Mutating a minibinder against ribosomal protein bL21

The target is large ribosomal subunit protein bL21 from Polynucleobacter necessarius subsp. necessarius: MYAVIKTGGKQYKVAAGEKLKIEQIPAEIGSEITLDQVLAVGESASLKLGDPLVNGAAVMATVVSQGRHDKVTIFKMRRRKHYQKHQGHRQNFTEILINTIKA

The starting design is a 90-residue minibinder: GKYKLKDFTMLLQSEDGKPVVVTFDEDTKTLWFFEFDSDEDYQADVDVDEETGNITITFKKEVEKIAKEFAKKIIKKNKGKFKVTLKVIQ

Predicted starting complex, target first:
């Protein structure tokens, strides 16, 4: 069984037992979260499509870690135009373990 | 009125017979393609001309095959009422 979910402006195909990194959610490591923006659910030969969400569907997951992706430095400008703090565009993530898919 | 593409989820039967779930995210103006017997997913950017309803879909070369299949389906479904332009990027 797999689901397509939307969270944090991104979409993911997930299956029970899988670990993945998603856009960060403010949750404690070890806590259980519910992801209820489910766009599709598939099982072998059958497929449920959302309109746009699958009614009553949810994905339950455990927070495994919280982290940040590698930093990307963008050089901007010279003196008056140089005066920019060093800016890294680091995207925070939450790593989750998919426990169950309710369909 | 003005043309605007809303969130949707649909099934696309690819030419090799494998189902692909296609979603559109209105907030990010992004198409997502999910092949359910594979871990691969693909994305394309969408621009809709407010006045004409014409659609431009922009994607990397690796997405071209599935984007073309999607474009064929939406053109047929809408009976050619708007143009679909495909733009390949690197």

The site lies mostly on the target's strands. Target Y2, V4, L39, A40, L47 and L49, with P52 in a loop, offer a largely nonpolar surface, while target K6, K10, Q11, Y12 and K13 add charged and polar groups. The binder meets them with three strands and the adjoining loops. All structures and binding effects described here come from computation, not from measurement.

Mutations always refer to the binder. Each variant is made from, and compared with, the parent sequence, meaning the best design up to that point.

What does T23->A/F36->Y do? Predicted affinity decreases sharply. In the parent, binder T23 on the second strand hydrogen-bonds to target Q11 and touches target L39, while binder F36, in a loop, lies against target Y2, V4, K13 and L47. Alanine removes a hydroxyl at one site and tyrosine adds one at the other. The variant cannot be placed reliably on the target, and either change could be responsible.

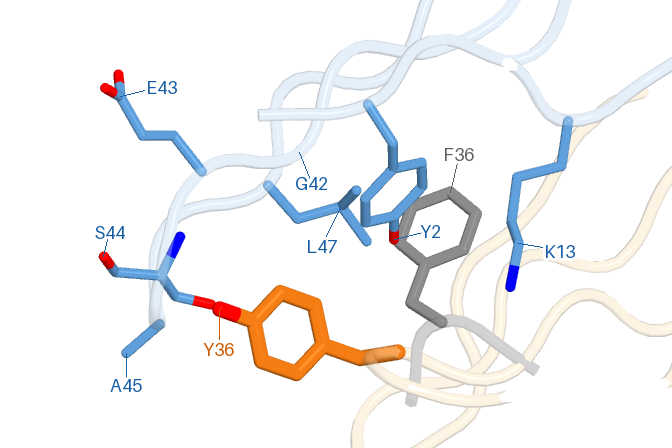
F36->Y near target Y2, K13 and L47, with the old side chain in gray, the new one in orange and target residues in blue. In every panel, a dashed line is a polar contact in that particular model; the text goes by what most predictions agree on, which may be fewer bonds.

How does E35->K/D37->R fare? It is far less likely to bind, by the model, and has no dependable bound structure. Binder E35, on the third strand, makes a backbone hydrogen bond to target K13 in the parent, and binder D37 only grazes that lysine. Turning both acids into bases may create repulsion at this lysine-rich site.

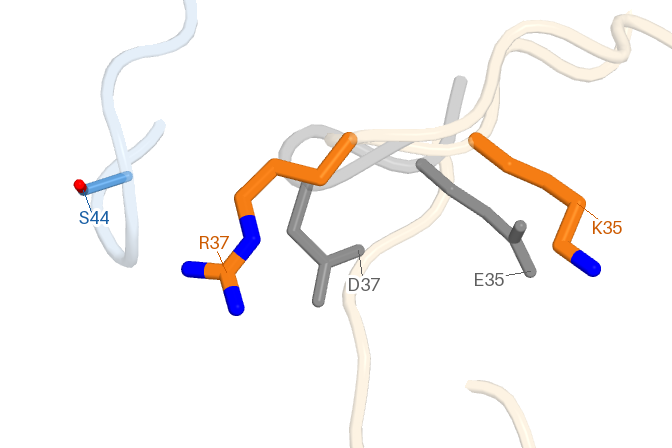
E35->K/D37->R, shown with target S44.

What happens with F34->W? The modelled interface deteriorates. On the third strand, tryptophan covers target V4, Q11, Y12 and K13 as phenylalanine does, and adds a hydrogen bond to target Q11. Elsewhere, binder D7 gains a salt bridge to target K6, but binder L11 leaves target L47. The larger ring may shift the binder at a cost that the new polar contacts do not repay.

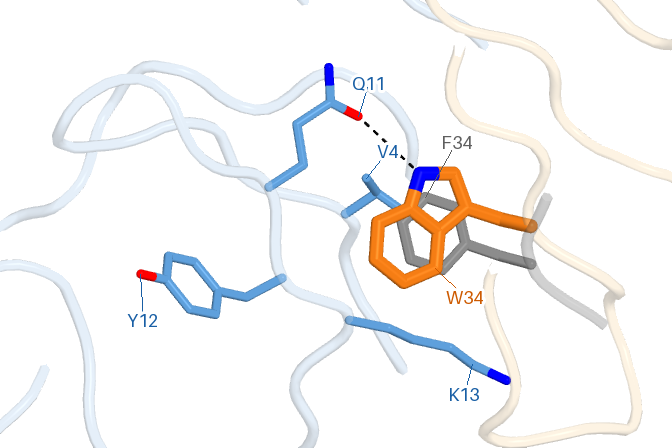
F34->W among target V4, Q11, Y12 and K13.

Does E35->Q change anything? It is predicted to be neutral, and the parent sequence stays. The hydrogen bond to target K13 survives, as expected for one made by the backbone, although binder F36 loses touch with target L47. The negative charge at position 35 appears dispensable.

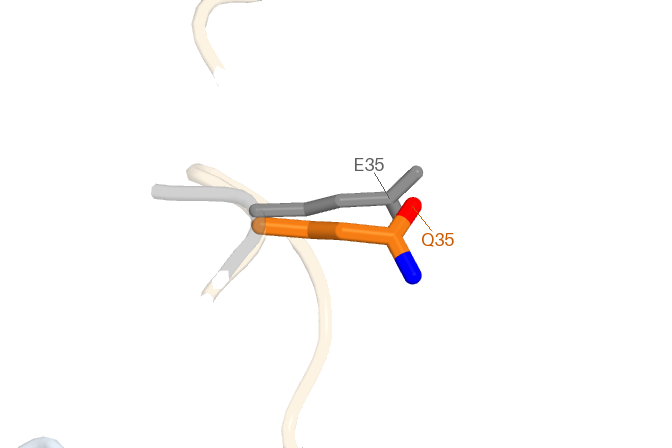
E35->Q, with no target residue near enough to be drawn.

What is the effect of F34->I? Predicted affinity decreases greatly, and the model finds no convincing way to seat the binder. Isoleucine is still hydrophobic, but its branched shape probably cannot replace a flat ring spread across target V4, Q11, Y12 and K13.

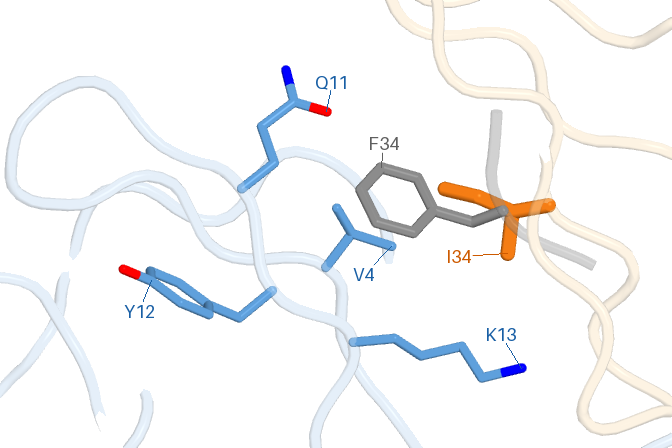
F34->I beside target V4, Q11, Y12 and K13.

What follows from D25->N/S38->L? The pair is predicted to be strongly deleterious, leaving the binding mode uncertain. Asparagine lacks the charge that binder D25, on the second strand, uses in a salt bridge with target K6. Leucine adds bulk to the loop where binder S38 makes a backbone hydrogen bond to target K13. Their effects cannot be separated here.

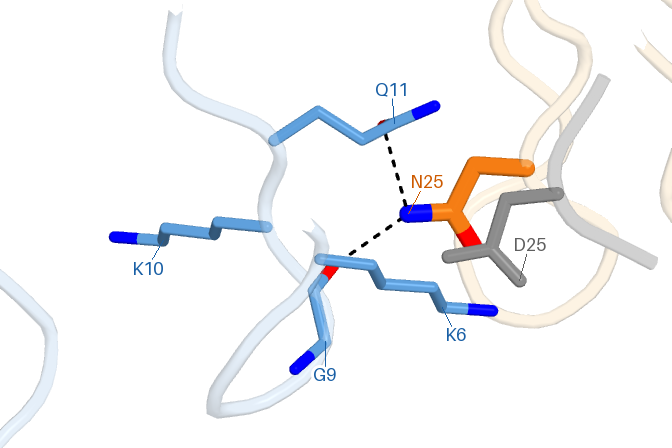
D25->N near target K6, G9, K10 and Q11.

And S38->D on its own? The variant is much less likely to bind, by the model. An acid near target K13 might look attractive, but the parent's contact runs through the backbone, and no trustworthy complex emerges with aspartate. Serine may support a loop shape that presents this backbone to the target.

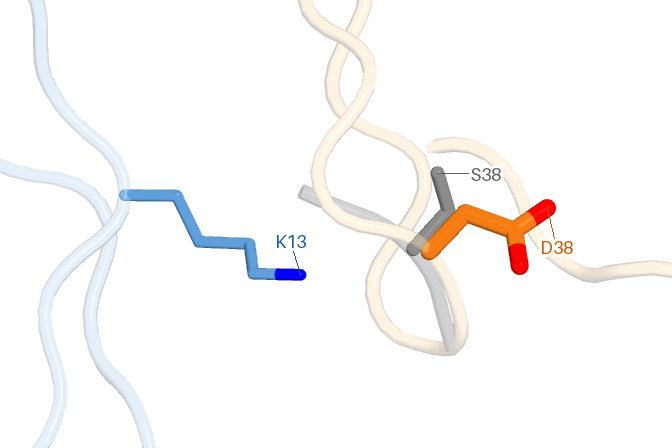
S38->D near target K13, with the variant laid onto the parent's pose.

How does F8->W/S38->N compare? Predicted affinity decreases steeply, with no settled placement on the target. Binder F8, on the first strand, has no lasting target contact, so tryptophan there might act through the binder's own fold. Losing serine 38 could again disturb the loop beside target K13, though neither mutation is isolated.

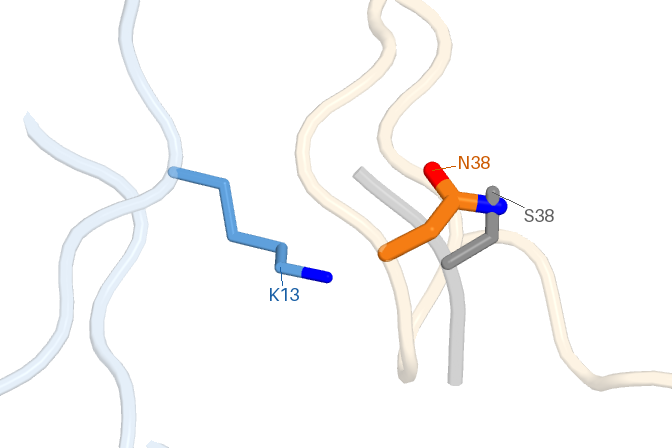
S38->N beside target K13, with the variant superimposed on the parent's pose.

What about M10->F/V21->L? The modelled interface deteriorates severely, to the point that its contacts cannot be trusted. In the parent, binder V21 on the second strand nestles against target A40, L47 and L49, while binder M10 on the first merely brushes target L49. Both replacements are nonpolar but bulkier, so crowding at the interface or within the binder is a plausible cause.

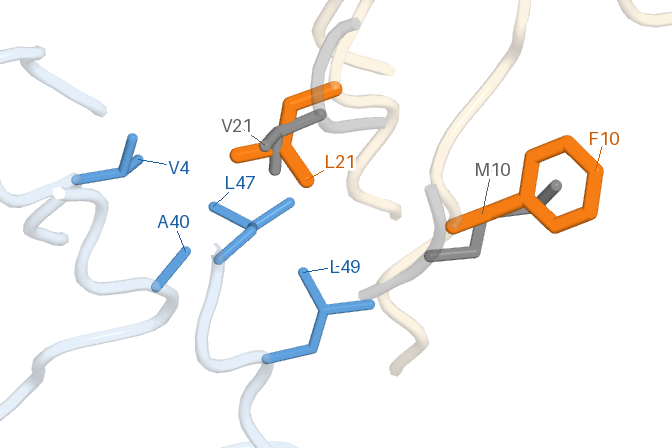
M10->F/V21->L with target V4, A40, L47 and L49.

Where does F8->R/F36->H lead? It is predicted to be highly deleterious and yields no well-defined complex. Histidine is smaller and more polar than the phenylalanine resting on target Y2, V4 and L47, which may weaken that packing. Arginine at position 8 could instead unsettle the binder's first strand.

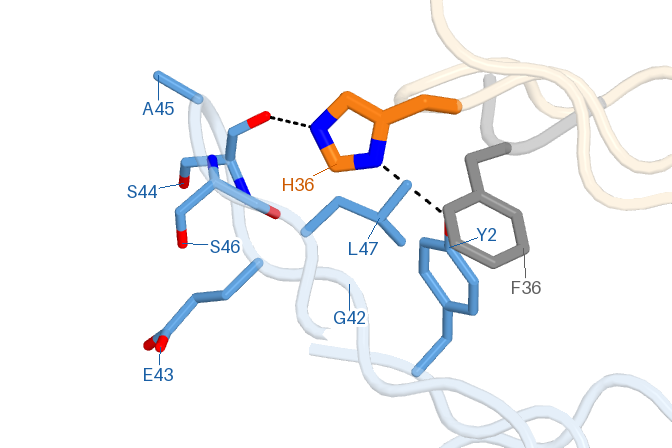
F36->H near target Y2, S44 and L47.

What comes of F34->M/F36->M? Predicted affinity decreases by a wide margin, and the binder's position becomes unclear. Flexible chains replace both rings, which in the parent together cover target Y2, V4, Q11, Y12, K13 and L47. At least one ring seems important, but this variant does not say which.

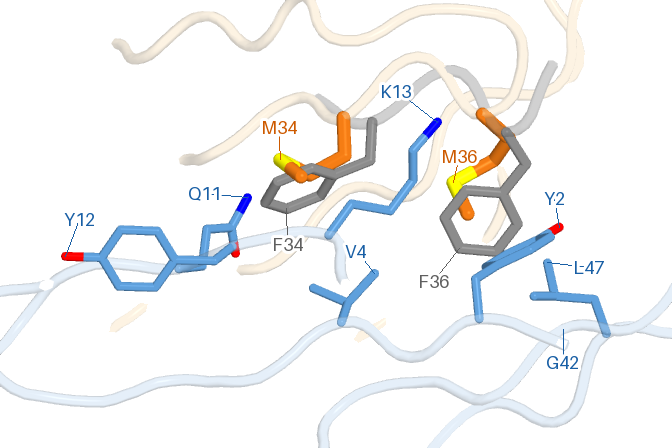
F34->M/F36->M among target Y2, V4, Q11, Y12, K13 and L47.

How does T23->S perform? It is less likely to bind, by the model. Serine keeps the hydrogen bond to target Q11 but, lacking threonine's methyl group, no longer reaches target L39. Binder D27 also loses its salt bridge to target K6, and binder F36 its contact with target L47. Position 23 seems to need the methyl as well as the hydroxyl.

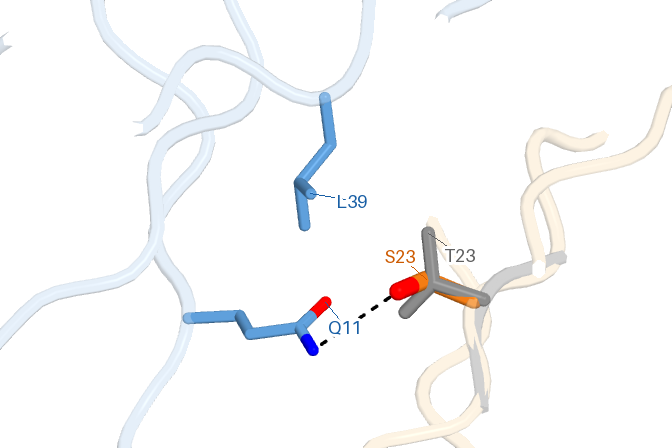
T23->S with target Q11 and L39.

What does T9->V/E35->D do? The modelled interface improves, and this variant becomes the parent sequence. Binder T9, on the first strand, touches target L49 and hydrogen-bonds to the backbone of target P52. Valine gives up that bond but fits against target L39, L49, G50 and P52, a nonpolar patch that suits it. Binder D35 keeps the backbone hydrogen bond to target K13. The broader packing may contribute, but the gain belongs to the pair.

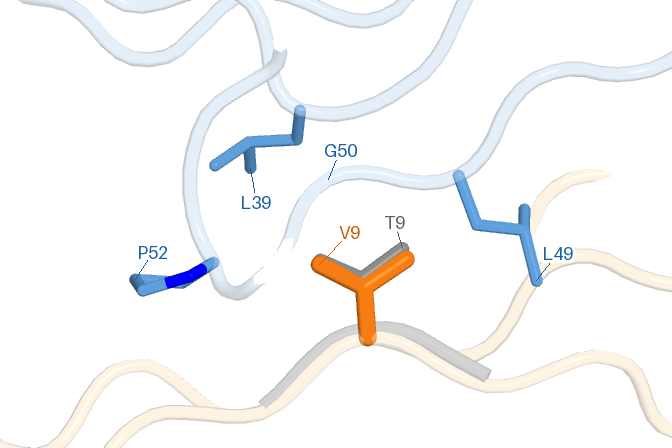
T9->V among target L39, L49, G50 and P52.

On this parent, what is the effect of F34->V? Predicted affinity decreases sharply. Valine still touches target V4 and K13 but falls short of target Q11 and Y12. Binder V9, L11 and W32 lose contact with target G50, L47 and K10, respectively. New contacts, from binder D7 to target K6 and from binder P19 to target S44 and L47, evidently do not make up for this. The ring may help position the whole binder.

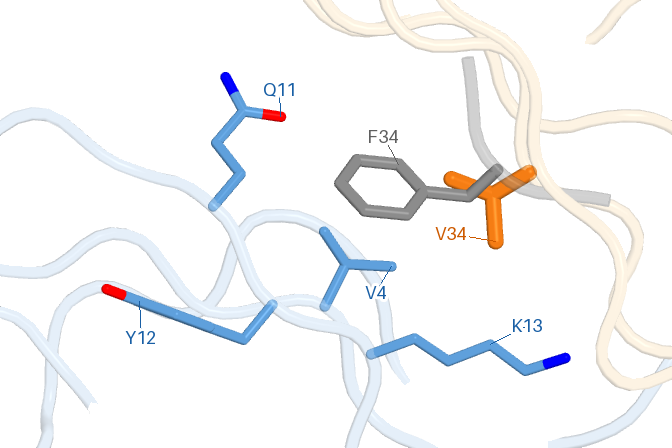
F34->V near target V4, Q11, Y12 and K13.

What happens with T23->V/S38->E? The variant is far less likely to bind, by the model, which gives it no reliable orientation. Valine resembles threonine in shape but has no hydroxyl for target Q11, and glutamate puts a long, charged side chain in the loop by target K13. Earlier results make both changes suspect.

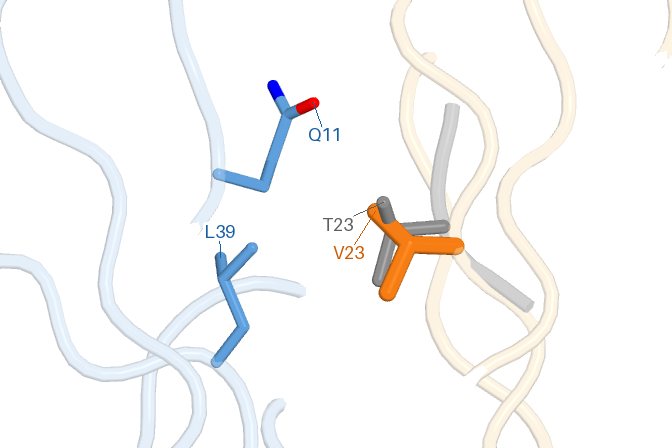
T23->V beside target Q11 and L39.

How does V9->T/E26->R fare? Predicted affinity is about unchanged, so the parent sequence is kept. Threonine regains its hydrogen bond to the backbone of target P52, while its packing narrows to target L49. Binder position 26, in a loop, makes no steady contact either way. Binder L11 leaves target L47, and binder P19, V21 and F36 pick up target S44, A40 and E43, respectively. Since valine can be undone here at no clear cost, it should not get sole credit for the earlier gain.

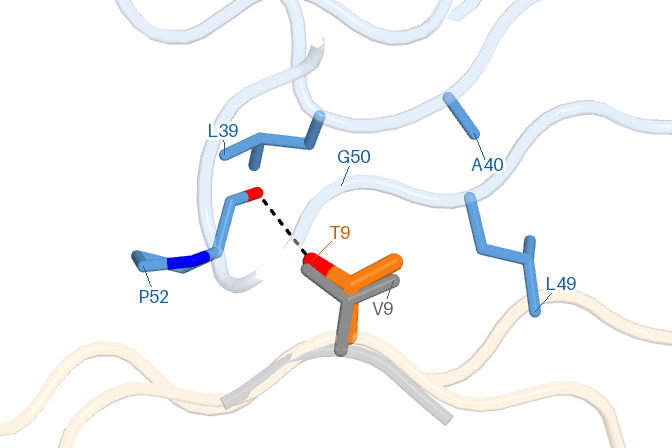
V9->T with target L39, A40, L49, G50 and P52.

What about W32->S? It is predicted to be very deleterious, and no credible bound arrangement remains. In the parent, binder W32 on the third strand lays its broad ring against target K10 and Q11. Serine is probably too small to supply that surface.

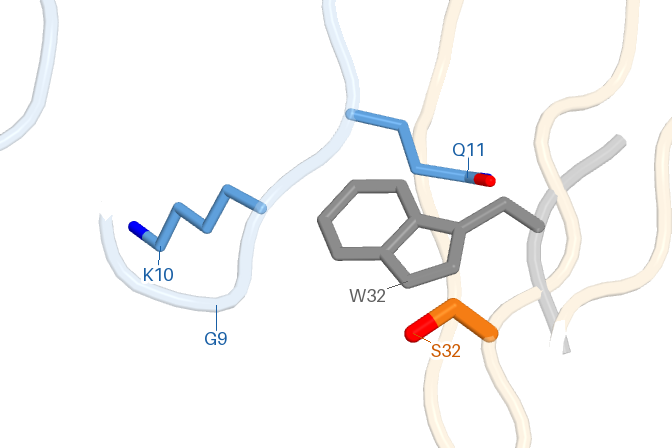
W32->S near target G9, K10 and Q11.

What results from F34->E? The modelled interface deteriorates drastically and is no longer well defined. Glutamate could in principle pair with target K13, but it removes the ring and brings a charge next to nonpolar target V4. As with the other replacements here, the likely problem is losing phenylalanine's particular fit.

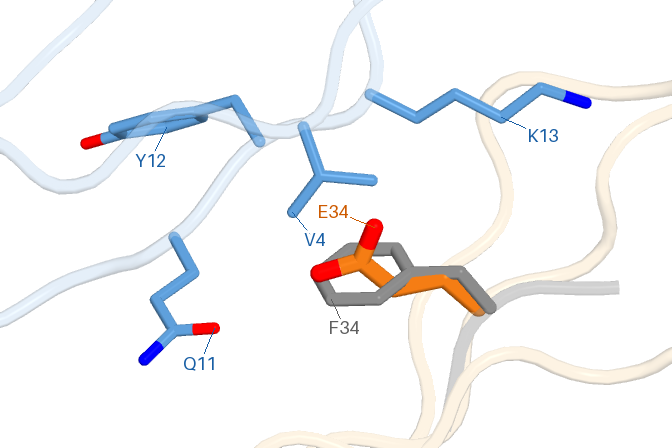
F34->E with target V4, Q11, Y12 and K13, the variant laid onto the parent's pose.

And F36->M by itself? Predicted affinity increases, and the mutation is carried forward. In the current parent, binder F36 rests only on target Y2 and L47. Methionine keeps target Y2, gives up target L47, and both lies against target K13 and makes a backbone hydrogen bond to it, contacts that F36 has in the starting design. A flexible chain may let the loop settle closer to that lysine. This also points to F34->M as the trouble in the double methionine variant, although that had a different parent.

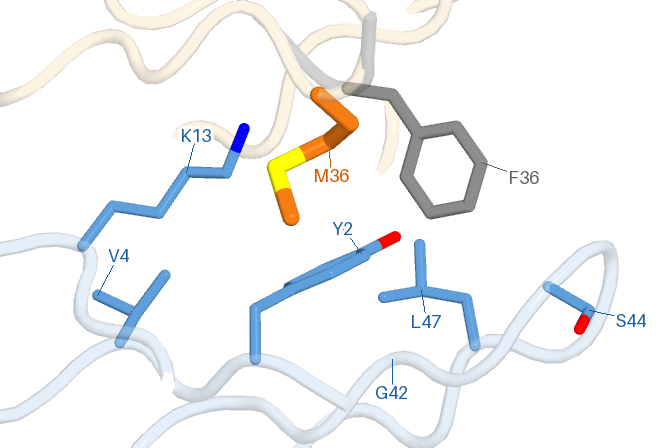
F36->M near target Y2, V4, K13 and L47.

The best design overall carries T9->V/E35->D/F36->M and is far more likely to bind than the starting design, by the model: GKYKLKDFVMLLQSEDGKPVVVTFDEDTKTLWFFDMDSDEDYQADVDVDEETGNITITFKKEVEKIAKEFAKKIIKKNKGKFKVTLKVIQ

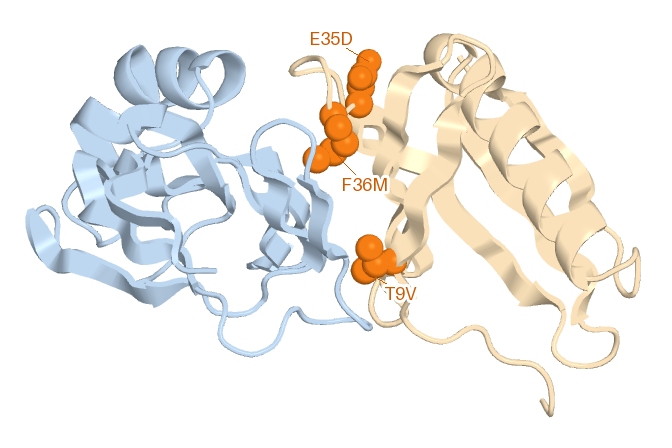
The whole final complex, with the target in pale blue, the binder in pale orange and side chains that differ from the start as orange spheres.

What, then, does this target want from a binder? The predictions favor an aromatic third strand, with binder W32 against target K10 and Q11, and binder F34 across target V4, Q11, Y12 and K13. Beside it, binder positions 35, 36 and 38 hold target K13 through backbone hydrogen bonds. Position 35 accepts glutamate, glutamine or aspartate, position 36 does best with flexible, nonpolar methionine, and position 38 favors serine.

On and just beyond the second strand, the predictions favor binder T23, whose hydroxyl meets target Q11 and whose methyl meets target L39, and they retain binder D25 and D27 opposite target K6. Binder V9, L11 and V21 cover the nonpolar patch around target L39, L47 and L49, though threonine also appears workable at position 9.

The clearest things to avoid, by the model, are replacing binder F34, shrinking binder W32 or T23, and putting aspartate at position 38. Other replacements at 38, positive charges at 35 and 37, more polar rings at 36, and extra bulk at 10 and 21 also look unfavorable, but the evidence for these comes only from paired mutations.